# Mutating a minibinder against an ArsR-type helix-turn-helix protein

Target, an HTH arsR-type domain-containing protein from Bacteria candidate phyla (possibly one domain of it): MNTCCKNNEKNYLKIEKSVDLLKAISEPNRLRILCTLSKDKICVCELAEKIGIPQNLMSFHLKTLHEVGILEKKREGNNIYYVIAKKWNKKIENIFQFLDIK

Starting binder, 83 residues: SREELIELARRIARRNPEPRAANPTGLSVEDSVEHAIYLLENRDNPDLPFDPEEAIREAIADIAQFHNPELLRAVKRLAELFQ

Computed backbone of the complex, before any changes:
Amino acid sequence: MNTCCKNNEKNYLKIEKSVDLLKAISEPNRLRILCTLSKDKICVCELAEKIGIPQNLMSFHLKTLHEVGILEKKREGNNIYYVIAKKWNKKIENIFQFLDIK
Amino acid sequence: SREELIELARRIARRNPEPRAANPTGLSVEDSVEHAIYLLENRDNPDLPFDPEEAIREAIADIAQFHNPELLRAVKRLAELFQ
Repeated sequence: MNTCCKNNEKNYLKIEKSVDLLKAISEPNRLRILCTLSKDKICVCELAEKIGIPQNLMSFHLKTLHEVGILEKKREGNNIYYVIAKKWNKKIENIFQFLDIK
Repeated sequence: SREELIELARRIARRNPEPRAANPTGLSVEDSVEHAIYLLENRDNPDLPFDPEEAIREAIADIAQFHNPELLRAVKRLAELFQ
């Protein structure tokens, strides 16, 4: 099994993907979005209102988190909402615990 | 080309990071560029819940607050190519 310290194609791609993930998380409103979605099921328009940013910025932030795999889109009737992907639930919990965010 | 200007704007943003600048959106330089690219790529999307032309104008004005003429020129040129 390769480690992150070895210089090969697999490790290089894994580190670049990890940097993209860290960049996606390292924005104040994206952290607020993740915190809110860890606690509540909320549609996109309500989320923009709760966070207090325009819809074009909310759409951009949600797209950013979706592209890296942290969020998934779900449809409920005509409503579209985002959830934290199942494989990310524990990881997000650990990040908030590390950052001392409740 | 669009792709070349996209990569130029991204490279300029990476060279000139200003975390948590006082621009109206509060986005980093890199996120401001990615936000503008997102809006331009979706300019003709009829399903947007916002006016893309107004959002594009606001995104460019936001980028102007970094006071980086090279970046602003690249983003404005990119906006022209997406028309």

The site is mostly helical. Binder helix 2 lays Asp31, Glu34, His35 and Tyr38 against target Phe60, while binder Glu30 and Asp31 form salt bridges with target Lys23 and Arg30, respectively. Binder loops reach target Gln55, Asn56 and Leu57.

All structures and outcomes here are model predictions, and none is an experimental measurement. Each mutant is built on and compared with the working design, the best so far.

## Aspartate 31 to asparagine, leucine 39 to histidine

Binder Asp31 pairs with target Arg30 and touches Phe60; binder Leu39 grazes target Asn56. The mutant comes out level in the prediction and is not kept. Asn31 hydrogen-bonds to target Arg30 and His39 to the target's Asn56 backbone, while binder His35 loses its hydrogen bond. Gains and losses may cancel.

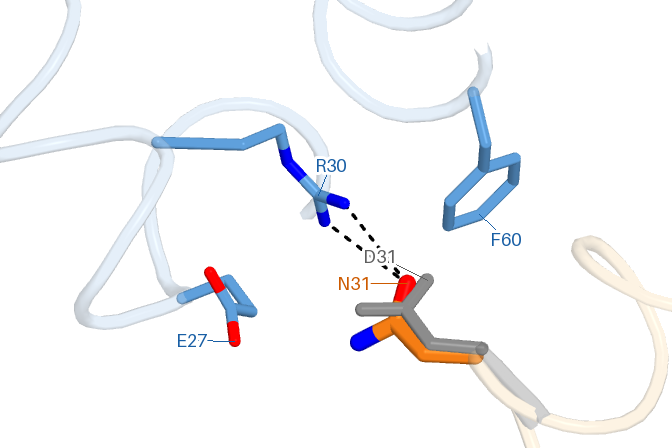
Aspartate 31 to asparagine, with the old side chain gray, the new one orange, and target Glu27, Arg30 and Phe60 blue. The close-ups each come from a single predicted structure, whose polar contacts are dashed; the text follows the consensus of the predictions, so the two can differ.

## Aspartate 31 to asparagine, tyrosine 38 to tryptophan, phenylalanine 50 to tyrosine

Binder Asp31 pairs with target Arg30, Tyr38 covers target Ser59, Phe60 and Lys63, and Phe50 meets target Gln55 and Asn56. The combination is computed to be unfavorable. Trp38 keeps the same partners, but Tyr50 loses target Gln55 and Asn31 trades the salt bridge for a hydrogen bond. The enlarged aromatics seem to offer no compensation.

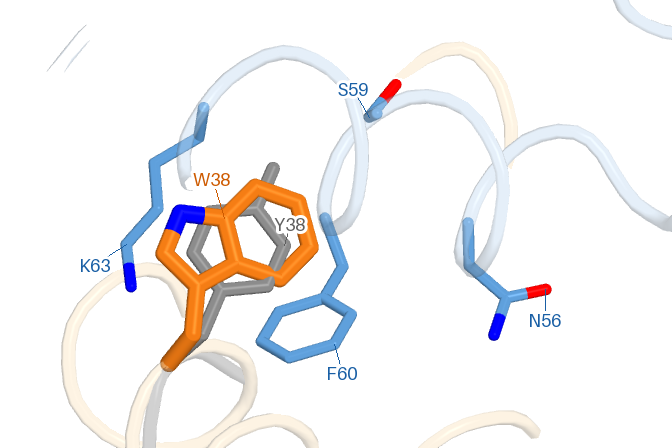
Tyrosine 38 to tryptophan, beside target Asn56, Ser59, Phe60 and Lys63.

## Leucine 27 to glutamate, proline 49 to alanine, phenylalanine 50 to tryptophan

Binder Leu27 brushes target Glu27, Leu57 and His61; binder Pro49 and Phe50 rest against target Gln55. These mutations are predicted to impair binding severely, and no reliable bound arrangement emerges. A new carboxylate near the target's Glu27 could be repelled, though this is not tested alone.

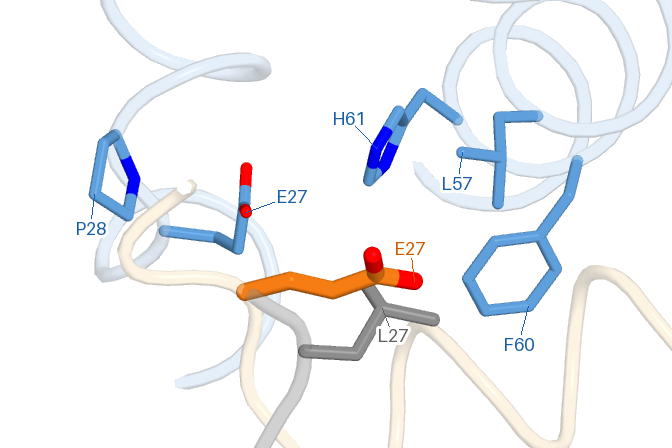
Leucine 27 to glutamate, overlaid on the earlier pose, with target Glu27, Pro28, Leu57, Phe60 and His61.

## Glutamate 34 to aspartate, phenylalanine 50 to isoleucine

Binder Glu34 lies against target Phe60, and Phe50 against target Gln55 and Asn56. This mutant comes out behind in the prediction. Asp34 retains its partner, but Ile50 finds no lasting contact, suggesting that a short, branched side chain lacks the ring's reach.

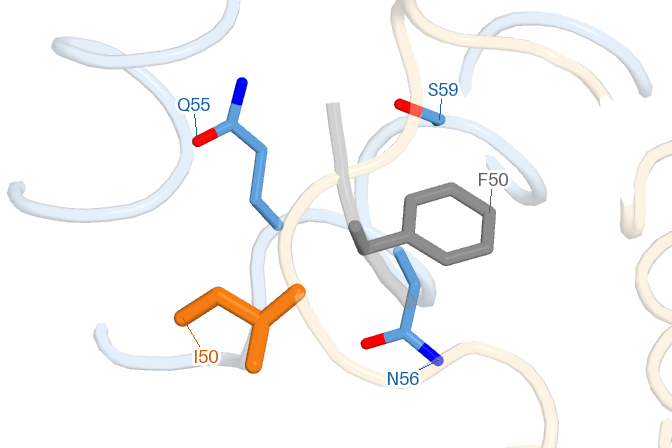
Phenylalanine 50 to isoleucine, near target Gln55, Asn56 and Ser59.

## Arginine 20 to histidine, leucine 27 to glutamine, glutamate 30 to alanine

In the binder, Arg20 is off the interface, Leu27 skims its edge, and Glu30 pairs with target Lys23. The set is computed to be unfavorable. Ala30 loses the salt bridge, Gln27 makes only glancing contact, and binder Asp31 leaves target Phe60 and sits near target Glu27. Poorer charge matching is a plausible cause.

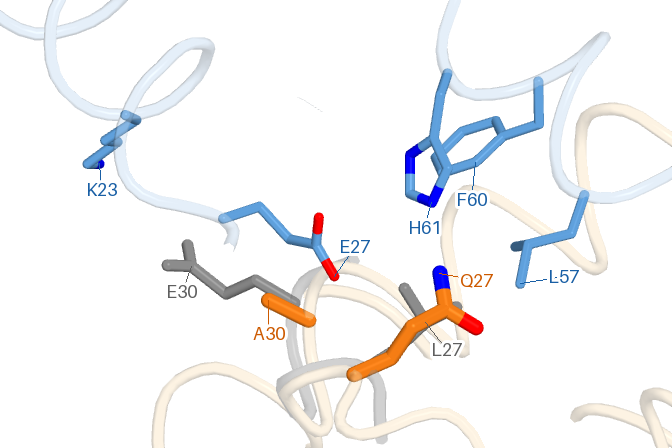
Leucine 27 to glutamine and glutamate 30 to alanine, with target Lys23, Glu27, Leu57, Phe60 and His61.

## Proline 49 to glutamine, asparagine 68 to valine

Both positions are in binder loops, where Pro49 touches target Gln55 and Asn68 has no steady target partner. The pair is predicted to improve binding and enters the working design. Gln49 only grazes target Gln55 and Val68 stays off the interface, so contacts do not explain the gain.

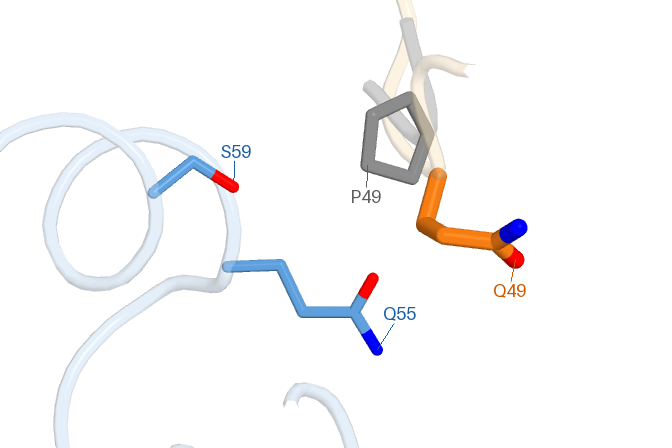
Proline 49 to glutamine, beside target Gln55 and Ser59.

## Threonine 25 to tryptophan, leucine 27 to phenylalanine, glutamine 49 to asparagine

Binder Thr25 and Leu27 now both lean on target Leu57, while Gln49 brushes target Gln55. The mutant comes out far behind in the prediction, with no dependable placement on the target. Two bulky rings may overcrowd this loop.

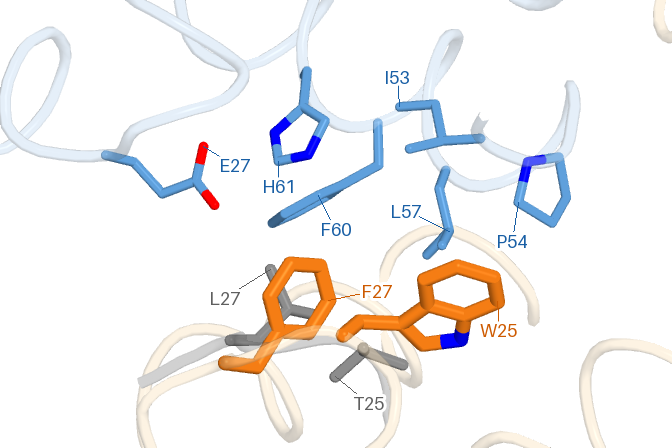
Leucine 27 to phenylalanine and threonine 25 to tryptophan, with target Glu27, Ile53, Pro54, Leu57, Phe60 and His61.

## Leucine 40 to isoleucine, glutamine 49 to glycine, glutamine 65 to serine

Of these binder residues, only Gln49 reaches the target, lightly, at Gln55. Predicted binding is essentially unchanged, and the working design stands. Gly49 keeps the faint contact, suggesting that the glutamine side chain contributes little.

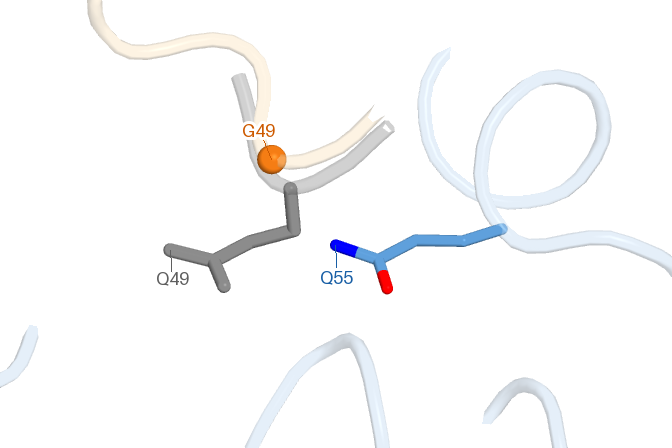
Glutamine 49 to glycine, beside target Gln55.

## Glutamate 34 to histidine, tyrosine 38 to alanine, phenylalanine 50 to leucine

Binder Glu34 and Tyr38 share target Phe60, and Phe50 meets target Gln55 and Asn56. The change is computed to be strongly unfavorable, leaving the binder's position uncertain. Removing the rings at 38 and 50 probably strips away much of the packing surface.

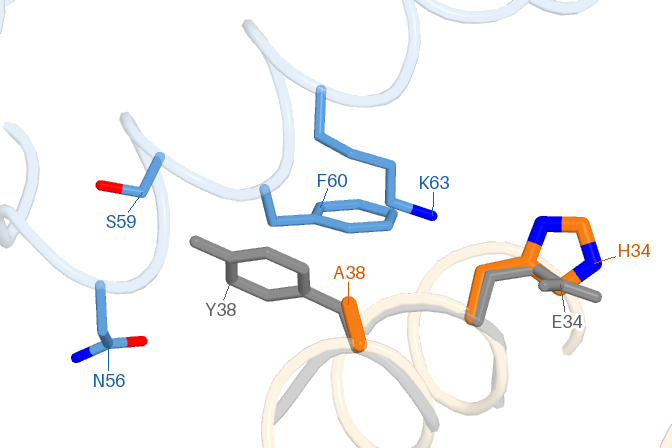
Tyrosine 38 to alanine and glutamate 34 to histidine, overlaid on the earlier pose, with target Asn56, Ser59, Phe60 and Lys63.

## Glutamate 30 to histidine, leucine 39 to phenylalanine, phenylalanine 50 to tyrosine

Binder Glu30 bridges to target Lys23; Leu39 skims target Asn56, which binder Phe50 contacts more fully. The prediction puts this mutant far behind and gives no trustworthy complex. A lost charge pair and crowding around target Asn56 could both contribute.

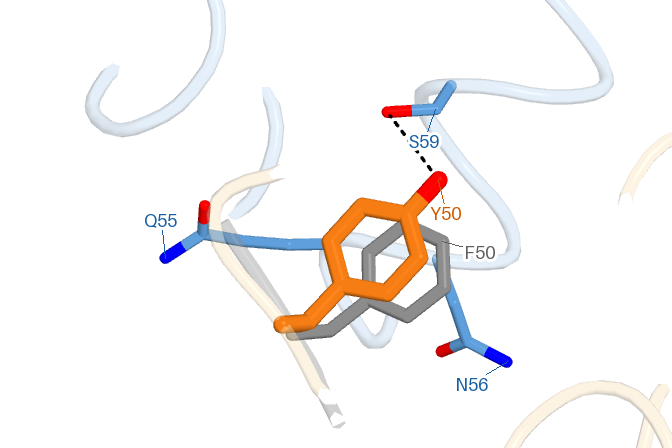
Phenylalanine 50 to tyrosine, near target Gln55, Asn56 and Ser59.

## Leucine 5 to serine, histidine 35 to phenylalanine, alanine 55 to serine

Binder His35 hydrogen-bonds to target Asn56 and contacts Leu57 and Phe60. Binder Ala55, on helix 3, also touches target Asn56, whereas binder Leu5 lies outside the interface. The mutant is computed to be favorable and becomes the working design.

Phe35 nestles against target Asn56, Leu57 and Phe60, and Ser55 now supplies a hydrogen bond to that asparagine. Binder Leu27 also reaches target Phe60, and binder Tyr38 hydrogen-bonds to target Ser59. The likely benefit is a division of labor, with a nonpolar ring on the hydrophobic patch and a hydroxyl serving the amide, but no single mutation can be credited.

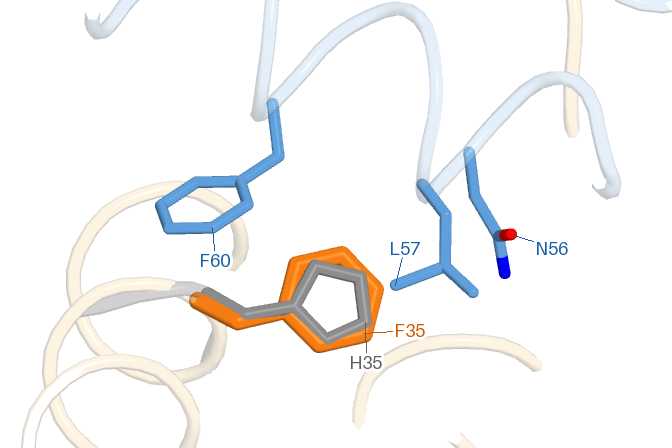
Histidine 35 to phenylalanine, with target Asn56, Leu57 and Phe60.

## Isoleucine 6 to leucine, arginine 77 to glutamate

Ile6 and Arg77, on binder helices 1 and 4, make no sustained target contact. Changing them is predicted to impair binding. Neither replacement engages the target, yet binder Tyr38 loses its hydrogen bond to target Ser59. The effect is presumably indirect.

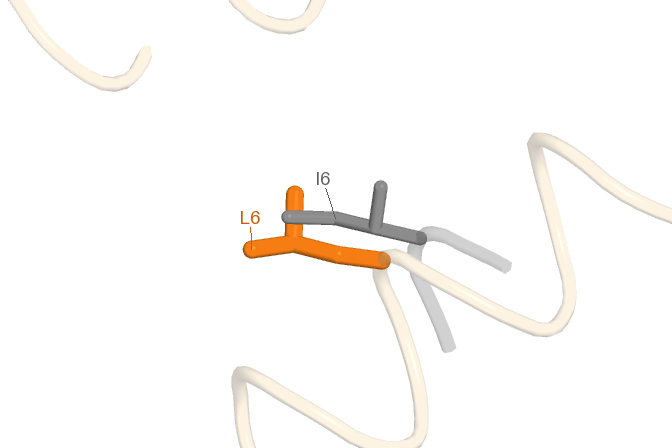
Isoleucine 6 to leucine, with no target residue near enough to draw.

## Asparagine 16 to alanine, glutamine 49 to glycine, leucine 78 to alanine

Binder Gln49 grazes target Gln55; binder Asn16 and Leu78 are off the interface. The mutant is computed to be roughly neutral and is set aside. Its contacts are unchanged, which fits peripheral roles for these positions.

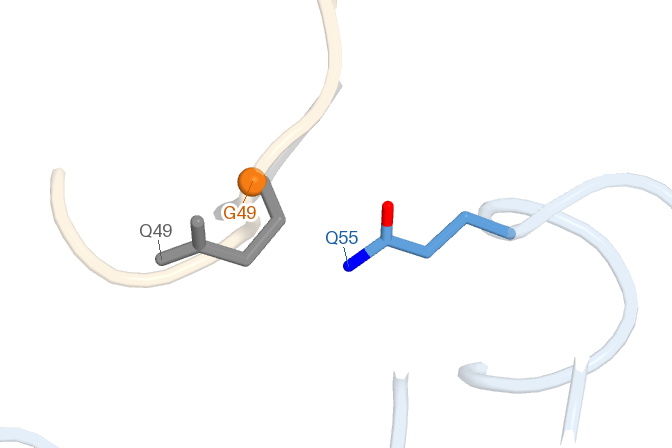
Glutamine 49 to glycine, next to target Gln55.

## Threonine 25 to histidine, leucine 27 to phenylalanine

Binder Thr25 touches target Leu57, and Leu27 spans target Leu57 and Phe60. In the prediction, the pair comes out far behind. Both replacements keep those partners and Phe27 adds target His61, so the contacts do not account for the drop. As in the earlier mutant with rings at both positions, the loop may be strained.

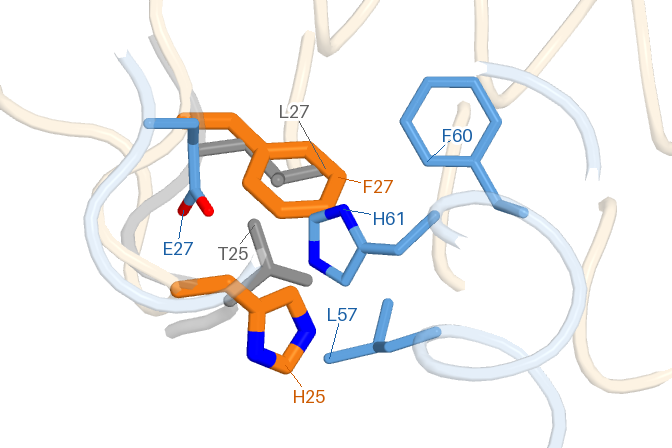
Leucine 27 to phenylalanine and threonine 25 to histidine, with target Glu27, Leu57, Phe60 and His61.

## Glutamine 49 to glycine, alanine 61 to arginine

Binder Gln49 just reaches target Gln55, and binder Ala61 has no regular target partner. Predicted binding holds about steady, so neither mutation is carried forward. Gly49 still skims the target, and Arg61 apparently finds nothing there to pair with.

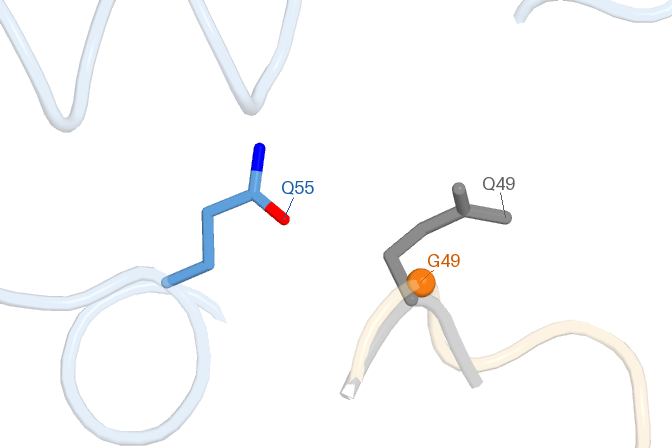
Glutamine 49 to glycine, shown with target Gln55.

## Glutamate 34 to glutamine, phenylalanine 50 to asparagine

Binder Glu34 contacts target Phe60, and Phe50 now rests on target Asn56 and Ser59. The mutations are computed to be unfavorable. Gln34 keeps its contact, but Asn50 disengages. Binder Leu27 and Asp31 also lose target Phe60, and binder Tyr38 its hydrogen bond, although binder Leu39 settles against target Asn56. The ring at 50 may help seat the wider interface.

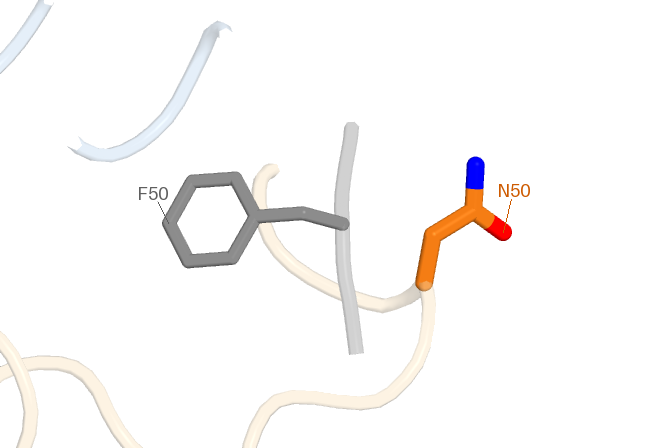
Phenylalanine 50 to asparagine, with the old binder overlaid on the new pose and no target residue near enough to draw.

## Leucine 27 to phenylalanine, tyrosine 38 to proline, phenylalanine 50 to methionine

Between them, binder Leu27, Tyr38 and Phe50 cover target Asn56, Leu57, Ser59, Phe60 and Lys63. Replacing them is predicted to impair binding greatly, and the binder cannot be placed with confidence. Proline removes an aromatic ring and a hydroxyl and may distort helix 2, though the other mutations could share responsibility.

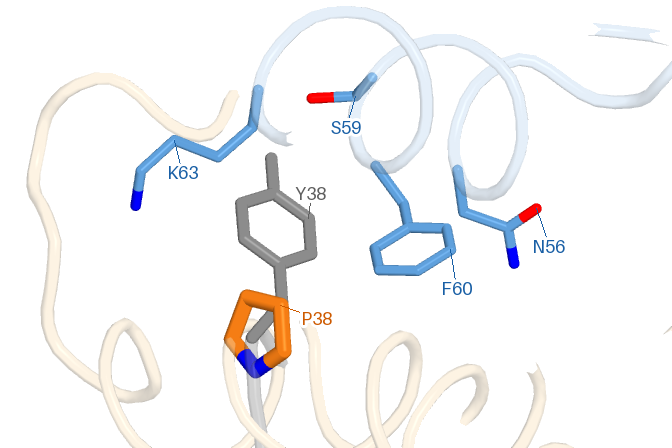
Tyrosine 38 to proline, overlaid on the earlier pose, with target Asn56, Ser59, Phe60 and Lys63.

## The final design and what the target wants

The best design carries leucine 5 to serine, histidine 35 to phenylalanine, proline 49 to glutamine, alanine 55 to serine and asparagine 68 to valine. It comes out ahead of the start in the prediction, with a confidently modelled interface.

Final sequence: SREESIELARRIARRNPEPRAANPTGLSVEDSVEFAIYLLENRDNPDLQFDPEESIREAIADIAQFHVPELLRAVKRLAELFQ

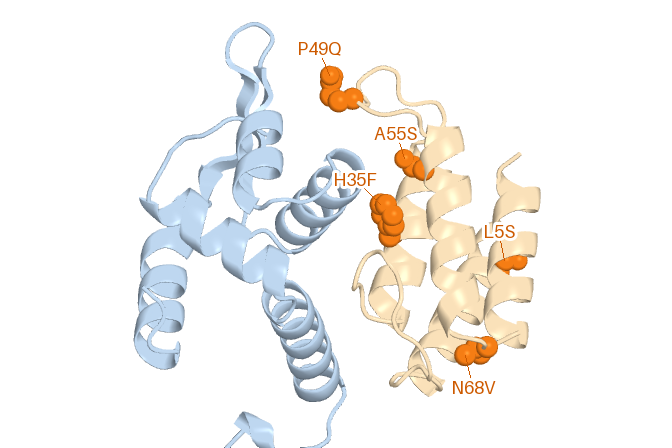
The final complex, with the target pale blue, the binder pale orange, and side chains that differ from the start as orange spheres.

The predictions favor nonpolar cover over target Leu57 and Phe60, supplied by binder Phe35 and Leu27 and flanked by Thr25, Glu34 and Tyr38. Around that patch they favor polar partners: acids at binder 30 and 31 for target Lys23 and Arg30, a small hydroxyl at binder 55 for target Asn56, and tyrosine at binder 38 for target Ser59. The case for an acid at 31 is weaker, since one mutant tolerates asparagine there. Phenylalanine is preferred at binder 50, where every mutant that replaces it falls behind, while binder 49 accepts glutamine or glycine.

The predictions disfavor rings at binder 25 and 27 together, loss of the acid at 30, and replacement of Tyr38 or Phe50. Because every mutant combines mutations, each preference for a single position remains an inference.